# A nanobody against a NifU C-terminal domain

The target was a NifU C-terminal domain-containing protein from Hyphomicrobiales, a member of a family involved in iron-sulfur cluster assembly. Its binding site lay mainly on helices, where a largely hydrophobic pocket was bordered by polar and charged side chains. The binder was a nanobody, which approached chiefly through its CDR2 and CDR3 loops. Nothing here was measured: every structure and outcome is a prediction.

Target sequence: MTTLQRIRLIENAVEDMRSYLRADGGDCELVDVDGDQVHVKLSGACIGCQPASVTISGMRQKLNEATGLALRVLPVS

Starting nanobody: QVQLQESGGGLVQPGGSLRLSCAASGSSISNLLLGWYRQDPGKGRELVALIDIYGEPDYAGSVKGRFTISRDNAKNTVYLEMSSLKPEDTAVYYCNAARIYGFRAAEAFWGQGTQVTVSS

Here is the predicted structure of the unmutated complex.
């Protein structure tokens, strides 16, 4: 897989997650892909009044399931 | 339904180590997001560490490098190995298990807590 193909796969997977987050009053924005680090900005209401780390763990699971990669998801302010 | 029972808390000197265990019963933890939270008196619960169904951990910044979360699905148990303990780590530590639907923790289960006290 080329570097460009990898980035597009990650971009598409993040975009697919946005509809799930919006259903719960949240959203996310892909900020950067740096190797295996995927930087996202979370916005909107607290999902189920849970720590953002719980949401990040769920996003990591979903991303890795969708892409077959071993990605890290890092929140940005 | 999952029932959680913590053990391993106690009194330890600064710089010491403890291993917390959380035994689950009623159902398998294999498909659950597992975590440790802690609570000081008069404050809310603070997330300490999470471990997902694939075994990938996530840590609060204050404990990263000192604490290690692990899971043993065969023994239906989650662990928190704590080293280089500081007085500010003193708290009641709670085990948590939750199923993730979408990106929301649901069907969450909590243990009763175990006291960790770090004091000279």
């Amino acid at each position: 897989m080329t570097t460009l193909q990898r980035i597009r796969l990650i971009e598409n997977a993040v975009e697919d997650m946005r509809s799930y987050l919006r259903a719960d009053g949240g959203d996310c924005e892909l900020v950067d892909v740096d190797g295996d680090q995927v930087h996202v900005k979370l916005s909107g209401a607290c999902i189920g009044c849970q720590p953002a780390s719980v949401t990040i763990s769920g996003m990591r699971q979903k991303l890795n399931e969708a892409t077959g990669l071993a990605l890290r998801v890092l929140p940005v302010s | 339904q999952v029932q959680l029972q913590e053990s391993g808390g106690g009194l330890v000197q600064p710089g010491g180590s403890l291993r917390l265990s959380c035994a689950a019963s009623g159902s398998s933890i294999s498909n659950l997001l597992l975590g440790w939270y802690r609570q000081d008196p008069g404050k809310g619960r603070e997330l300490v560490a999470l471990i997902d169904i694939y075994g990938e951990p996530d840590y609060a910044g204050s404990v990263k490098g000192r604490f290690t979360i692990s899971r043993d699905n065969a023994k239906n148990t989650v662990y928190l190995e704590m080293s280089s303990l500081k007085p500010e780590d003193t708290a009641v530590y709670y085990c948590n298990a939750a199923r993730i639907y979408g990106f929301r923790a649901a069907e969450a289960f909590w243990g009763q807590g175990t006291q960790v006290t770090v004091s000279s």

Residues are numbered sequentially along each chain, without an antibody scheme. In each round, a script mutated the working design, the best nanobody so far, and the variant was compared with it. Mutations were discarded unless described as kept.

## The pocket and its rim

Round 1 changed leucine 33 to asparagine and phenylalanine 103 to isoleucine. The binder's Leu33, in CDR1, had grazed the target's Val54 and Ser57. Its Phe103, in CDR3, had occupied the pocket formed by target Met17, Tyr20, Leu21, Gly58, Met59 and Lys62, with a backbone hydrogen bond to target Gln50. Together the mutations were expected to lower affinity. The variant could not be placed reliably, so the cause remained unclear.

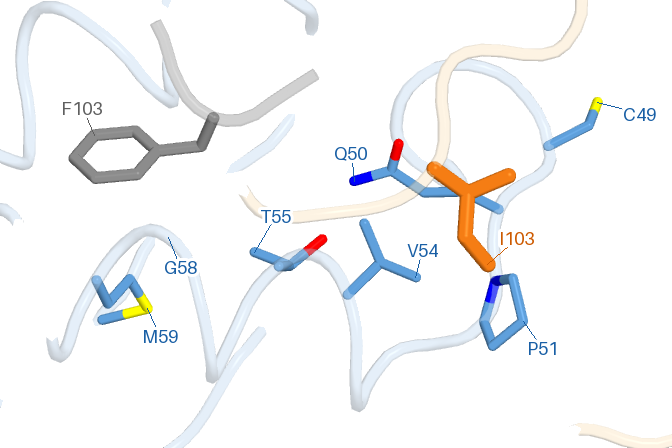
Phenylalanine 103 to isoleucine, laid onto the earlier pose near target Gln50, Gly58 and Met59, with the old side chain gray, the new one orange and target residues blue. Throughout, dashed lines are the polar contacts of just the one model drawn; the description keeps to bonds found in a majority of the models.

Round 2 paired phenylalanine 103 to isoleucine, again in the pocket, with aspartate 52 to glycine. The binder's Asp52, in CDR2, had formed a salt bridge with target Arg60 and touched target Gln61. In our computational screen, the pair was predicted to leave binding about the same. With no trustworthy pose, however, this was weak evidence that the salt bridge was dispensable.

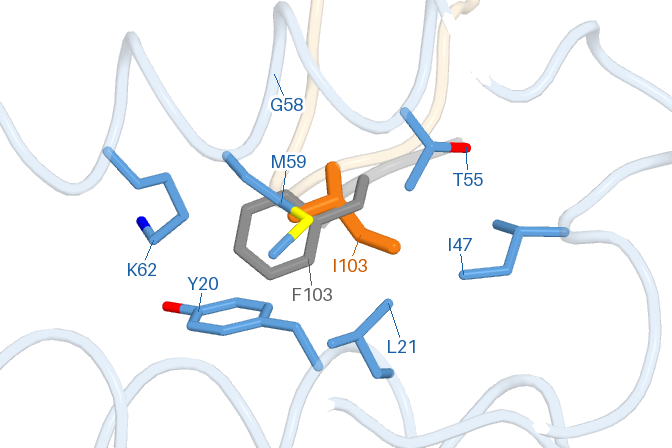
Phenylalanine 103 to isoleucine, with target Tyr20, Leu21 and Met59.

Round 3 changed glycine 102 to asparagine and phenylalanine 103 to leucine. The binder's Gly102 had made no steady contact, while its neighbor filled the pocket. The predicted interaction benefited greatly, and both mutations were kept in the new working design. The binder's Asn102 now rested against target Tyr20, and Leu103 retained the pocket contacts and the Gln50 bond. Elsewhere, the binder's Leu33 settled against target Val54, while CDR2 lost backbone hydrogen bonds to target Arg60 and Gln61. Added contact at the rim and an easier fit inside were both plausible reasons, which this round could not separate.

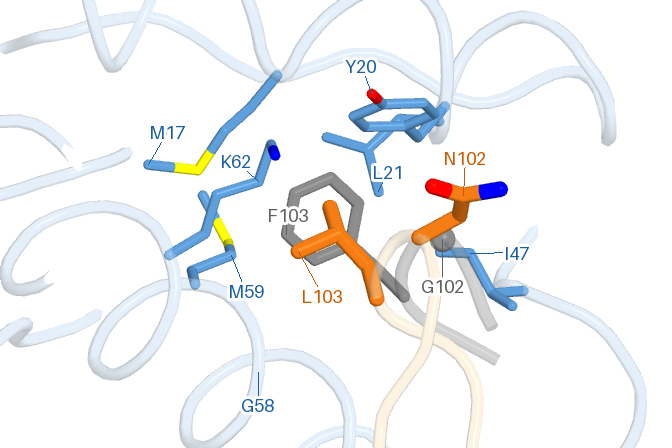
Glycine 102 to asparagine and phenylalanine 103 to leucine, with target Met17, Tyr20, Leu21 and Met59.

Round 4 combined isoleucine 100 to tryptophan with leucine 103 to isoleucine. The binder's Ile100 had lightly brushed target Val54, Gly58 and Gln61, beside the pocket holding Leu103. The pair was expected to lower affinity sharply, and no dependable pose emerged. Tryptophan may have been too bulky against the helix, or isoleucine, which branches close to the backbone, may have fitted the pocket poorly.

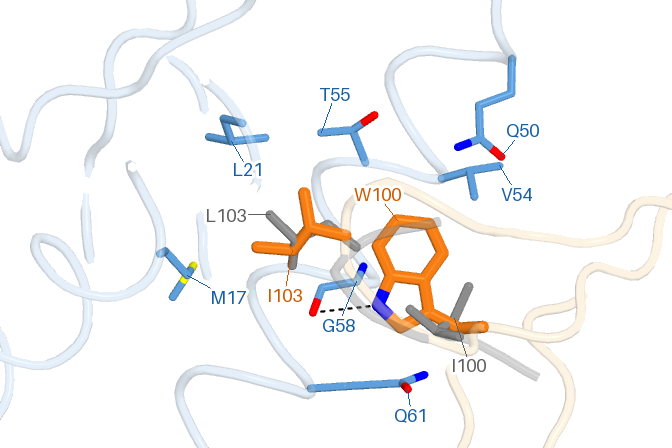
Isoleucine 100 to tryptophan and leucine 103 to isoleucine, with target Leu21, Val54, Gly58 and Gln61.

Round 5 changed only isoleucine 100 to threonine, at that same light contact with target Val54, Gly58 and Gln61. It was predicted to weaken binding greatly, and the pose was again uncertain. Threonine branches like isoleucine but is smaller and polar. Sparse contacts did not explain so large an effect; perhaps isoleucine's particular size and hydrophobicity helped shape CDR3.

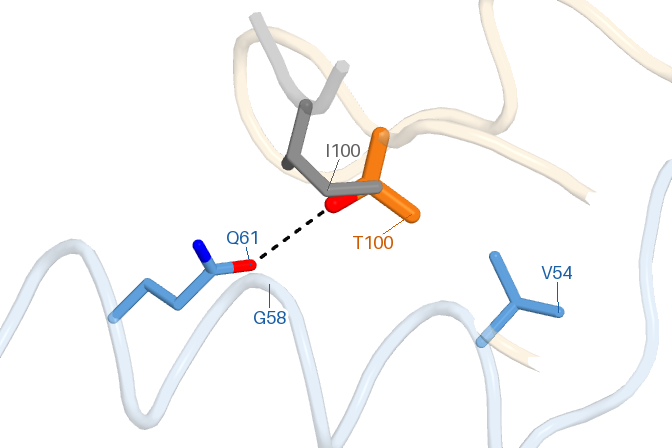
Isoleucine 100 to threonine, with target Val54, Gly58 and Gln61.

Round 6 changed leucine 103 to phenylalanine in the pocket and arginine 104 to lysine at its edge. The binder's Arg104 had formed a salt bridge with target Asp24, hydrogen bonded to the backbone of target Tyr20 and touched target Ile47. The modelled interaction suffered badly. Phe103 reached the same pocket residues, and Lys104 held the salt bridge but lacked the Tyr20 bond. Arginine's broad guanidinium group can serve several partners at once, which may have mattered, although phenylalanine could also have been responsible.

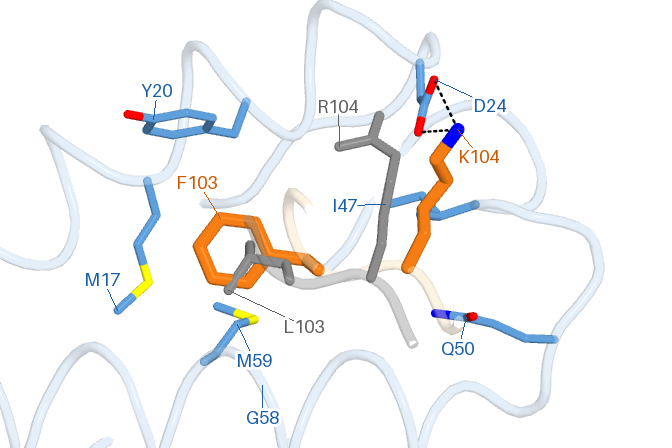
Leucine 103 to phenylalanine and arginine 104 to lysine, with target Tyr20, Asp24 and Ile47.

## CDR2 and the neighboring pocket

Round 7 changed glutamate 56 to tyrosine and aspartate 58 to threonine. The binder's Glu56 had lain against target Arg60 and formed a salt bridge with target Arg72, while its Asp58 had hydrogen bonded to target Ser53. The pair was expected to leave affinity essentially intact. Tyr56 contacted both arginines and hydrogen bonded to Arg72, whereas Thr58 only skimmed Ser53. Tyrosine may have stood in for the acid, or a gain at one position may have offset a loss at the other.

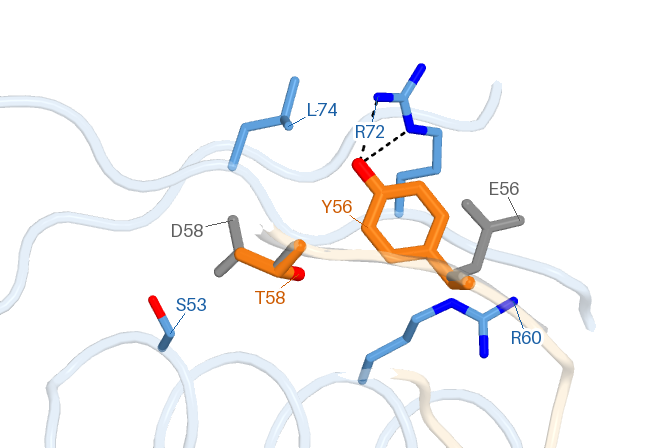
Glutamate 56 to tyrosine and aspartate 58 to threonine, with target Ser53, Arg60 and Arg72.

Round 8 changed aspartate 52 to leucine and leucine 103 to lysine, replacing a salt-bridge partner of target Arg60 and the pocket's occupant. In the screen, this was predicted to weaken binding severely, with no reliable placement. Burying a charge among the target's methionines and leucine would be costly, making lysine a likely culprit, but the mutations were not tested separately.

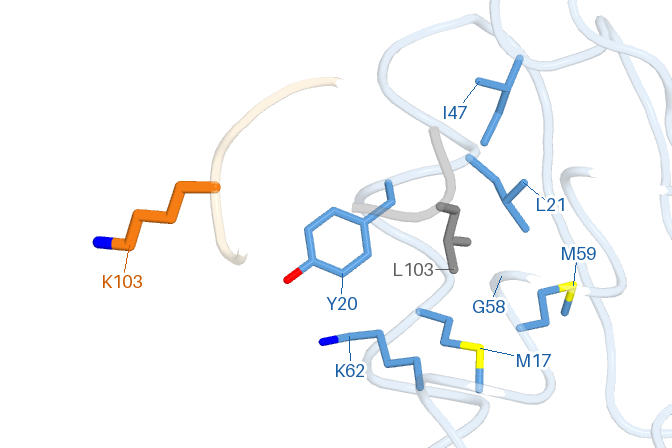
Leucine 103 to lysine, laid onto the earlier pose among target Met17, Leu21, Met59 and Lys62.

Round 9 combined leucine 50 to glutamate with leucine 103 to phenylalanine. The binder's Leu50 had covered target Ser53 and Val54, and Leu103 had filled the pocket. The predicted interaction suffered greatly, and the pose was unresolved. A carboxylate beside valine would give up water with little in return, which may have added to any cost of the ring.

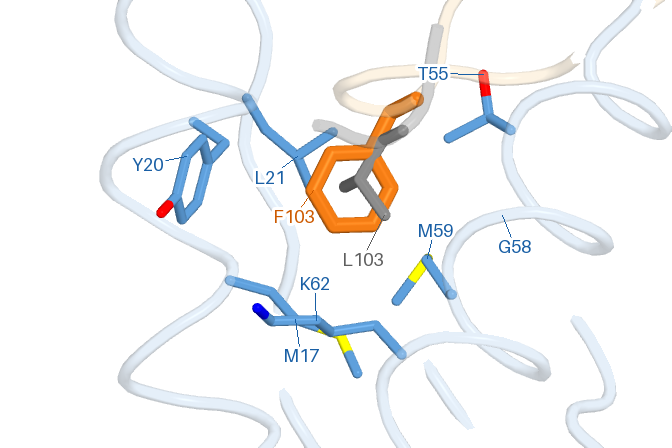
Leucine 103 to phenylalanine, with target Met17, Tyr20, Leu21 and Met59.

Round 10 paired the same pocket mutation, leucine 103 to phenylalanine, with isoleucine 53 to glutamine. The binder's Ile53 had leaned on target Gln61. Affinity was expected to fall steeply. Phe103 preserved the pocket contacts, but Gln53 hardly reached Gln61. The binder's Leu33, Tyr54 and Arg104 also lost contacts, while its Ile100 gained some along the helix. This suggested a shifted fit, attributable to neither mutation alone.

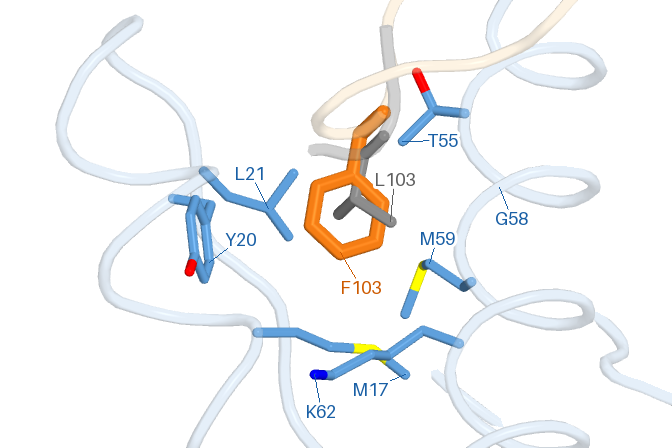
Leucine 103 to phenylalanine, with target Leu21, Thr55, Met59 and Lys62.

Round 11 changed glutamate 56 to phenylalanine and leucine 103 to alanine, replacing the residue beside target Arg60 and Arg72 and the one in the pocket. The pair was predicted to weaken binding greatly, and no credible pose was found. Alanine probably left much of the pocket empty, and phenylalanine lacked the hydroxyl that had let tyrosine bond to Arg72.

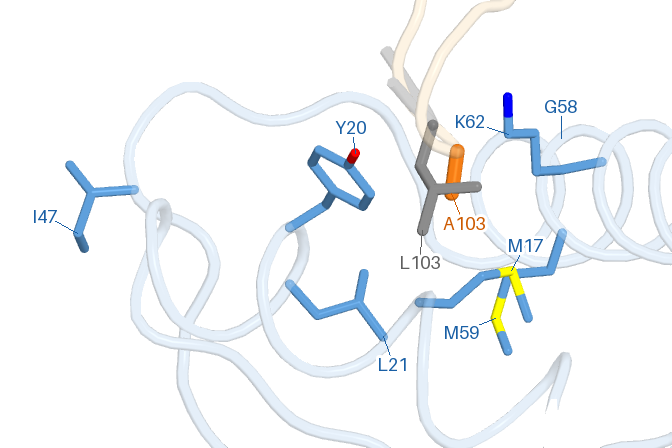
Leucine 103 to alanine, with target Met17, Tyr20, Leu21 and Met59.

## The tip of CDR3

Round 12 changed leucine 103 to methionine alone, where leucine had spanned the pocket from target Met17 to Lys62. The modelled interaction suffered. Methionine retained the bond to target Gln50 and most pocket contacts, but lost Lys62. Hydrophobicity alone seemed insufficient, and leucine's forked end probably filled the space better than a flexible, unbranched chain.

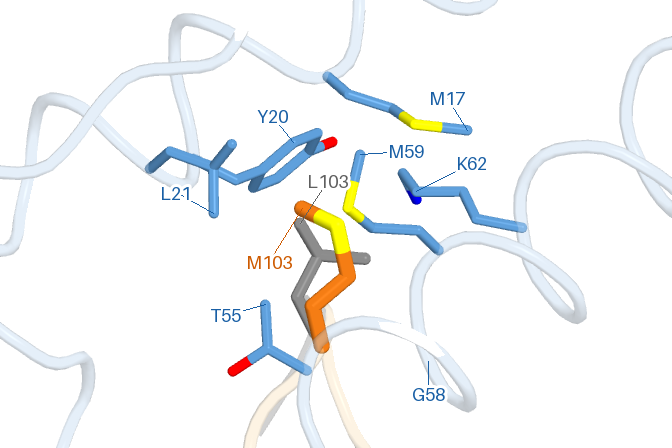
Leucine 103 to methionine, with target Met17, Leu21, Met59 and Lys62.

Round 13 changed alanine 105 to asparagine. The binder's Ala105 had made a backbone hydrogen bond with target Gln50. This mutation was expected to lower affinity. Asn105 made no steady contact, and the binder's Leu103 also lost its bond to Gln50, although its Tyr101 and Arg104 gained contacts elsewhere. The larger side chain had probably displaced the loop, showing how even a backbone bond can depend on side-chain choice.

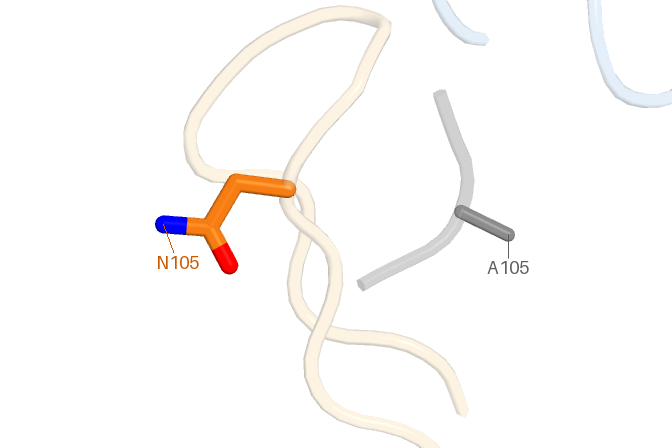
Alanine 105 to asparagine, with the old binder laid onto the new pose and no target residue close enough to draw.

Round 14 combined leucine 50 to tyrosine with leucine 103 to isoleucine. These leucines had covered target Ser53 and Val54 and filled the pocket, respectively. The screen predicted weaker binding. Tyr50 only grazed Ser53 and no longer met Val54, while Ile103 missed target Leu21. Each had lost a hydrophobic partner, so either could have contributed.

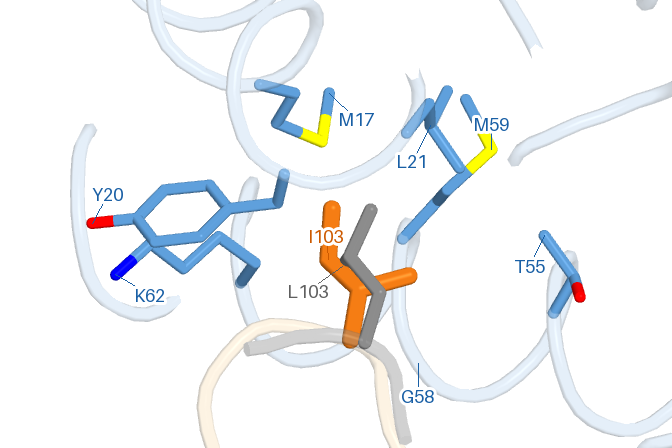
Leucine 103 to isoleucine, with target Met17, Tyr20, Leu21 and Met59.

## Polar surfaces around the pocket

Round 15 changed aspartate 52 to arginine and asparagine 102 to aspartate. The binder's Asp52 had paired with target Arg60, and its Asn102 had rested against target Tyr20. The predicted interaction suffered heavily, leaving no dependable pose. Arg52 would have faced a like charge, and Asp102 would have brought a charge against an aromatic ring; either could have been unfavorable.

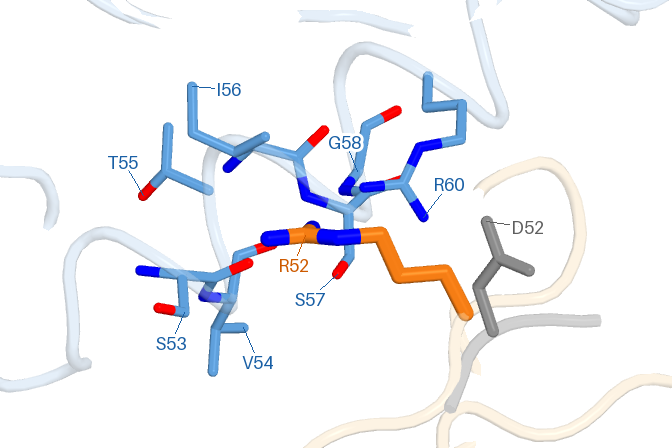
Aspartate 52 to arginine, laid onto the earlier pose near target Ser53, Ser57 and Arg60.

Round 16 repeated aspartate 52 to arginine, opposite target Arg60, alongside tyrosine 54 to isoleucine. The binder's Tyr54 had touched target Gln61 and Asn64. The pair was expected to lower affinity sharply, and the pose was uncertain. Since glycine at 52 had seemed tolerable, repulsion or crowding was a likelier explanation than the lost salt bridge alone, though arginine was never tested there by itself.

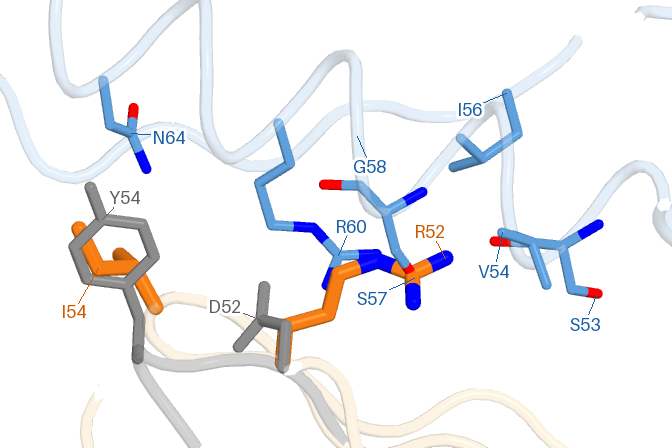
Aspartate 52 to arginine and tyrosine 54 to isoleucine, laid onto the earlier pose near target Ser57, Arg60 and Asn64.

Round 17 changed aspartate 58 to arginine, where the binder's Asp58 had hydrogen bonded to target Ser53. It was predicted to strengthen binding and was kept in the working design. Arg58 lay along Ser53 and hydrogen bonded to the backbone of target Val73. The binder's Glu56 also gained a salt bridge with target Arg60, and its Ile100 settled against target Gly58. Arginine's length probably let it reach a strand beyond the range of aspartate or threonine.

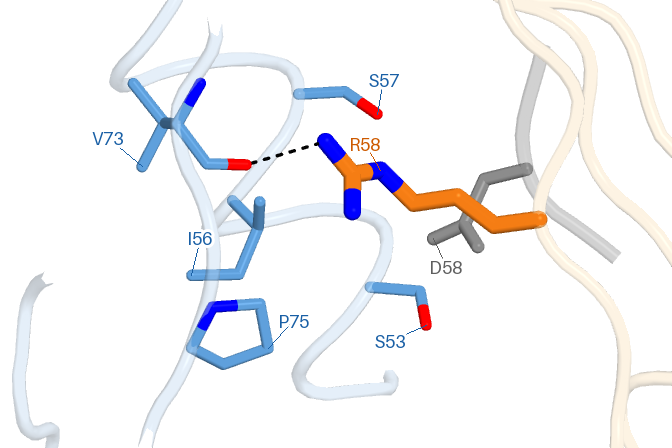
Aspartate 58 to arginine, with target Ser53, Val73 and Pro75.

Round 18 changed leucine 103 to phenylalanine by itself. In this working design, leucine had touched target Ile47 as well as the usual pocket residues. The modelled interaction suffered. Phe103 lost Ile47, and the binder's Arg104 lost its bond to the backbone of target Tyr20. The ring seemed to disturb the fit at the rim, supporting a role for leucine in the gain of round 3.

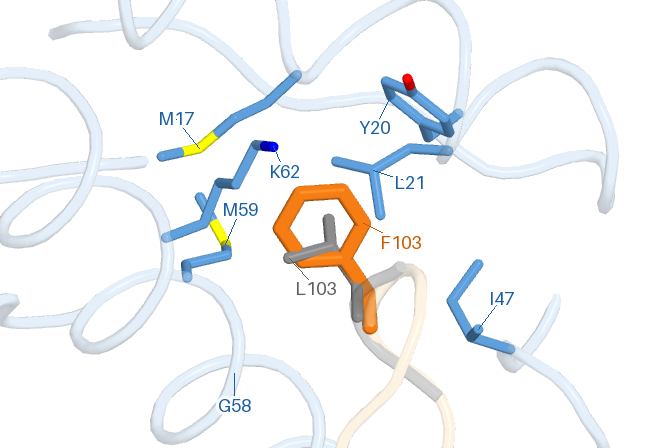
Leucine 103 to phenylalanine, with target Tyr20, Leu21, Ile47 and Met59.

## What this target wants from a binder

The best design came from round 17 and carried glycine 102 to asparagine, phenylalanine 103 to leucine and aspartate 58 to arginine. It was predicted to bind far better than the starting nanobody, with a confidently modelled interface.

Final nanobody: QVQLQESGGGLVQPGGSLRLSCAASGSSISNLLLGWYRQDPGKGRELVALIDIYGEPRYAGSVKGRFTISRDNAKNTVYLEMSSLKPEDTAVYYCNAARIYNLRAAEAFWGQGTQVTVSS

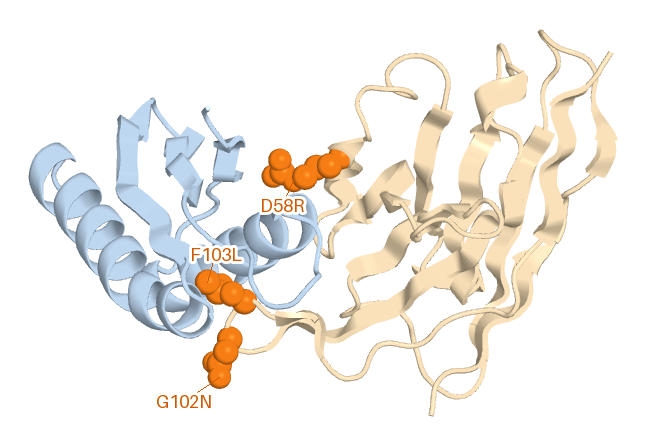
The whole final complex, with the target pale blue, the binder pale orange and side chains that differ from the start as orange spheres.

In CDR3, the predictions favored leucine at binder position 103, over both phenylalanine and methionine, for the pocket around target Met17, Tyr20, Leu21 and Met59. They also favored isoleucine at 100 against the helix and a small alanine at 105, preserving the backbone bonds to target Gln50. Asparagine at 102 and arginine at 104 fitted the rim at target Tyr20 and Asp24, although neither was tested alone.

In CDR2, they favored arginine at binder position 58, reaching the backbone of target Val73. Less directly, they supported leucine at 50 over target Val54, isoleucine at 53 against target Gln61, and acids at 52 and 56 facing target Arg60 and Arg72, with tyrosine a possible alternative at 56.

The predictions argued against threonine at binder position 100 and asparagine at 105. On the evidence of paired mutations, they also discouraged a charged or very small side chain in the pocket, a charge against target Val54, and arginine at binder position 52, opposite the target's own Arg60.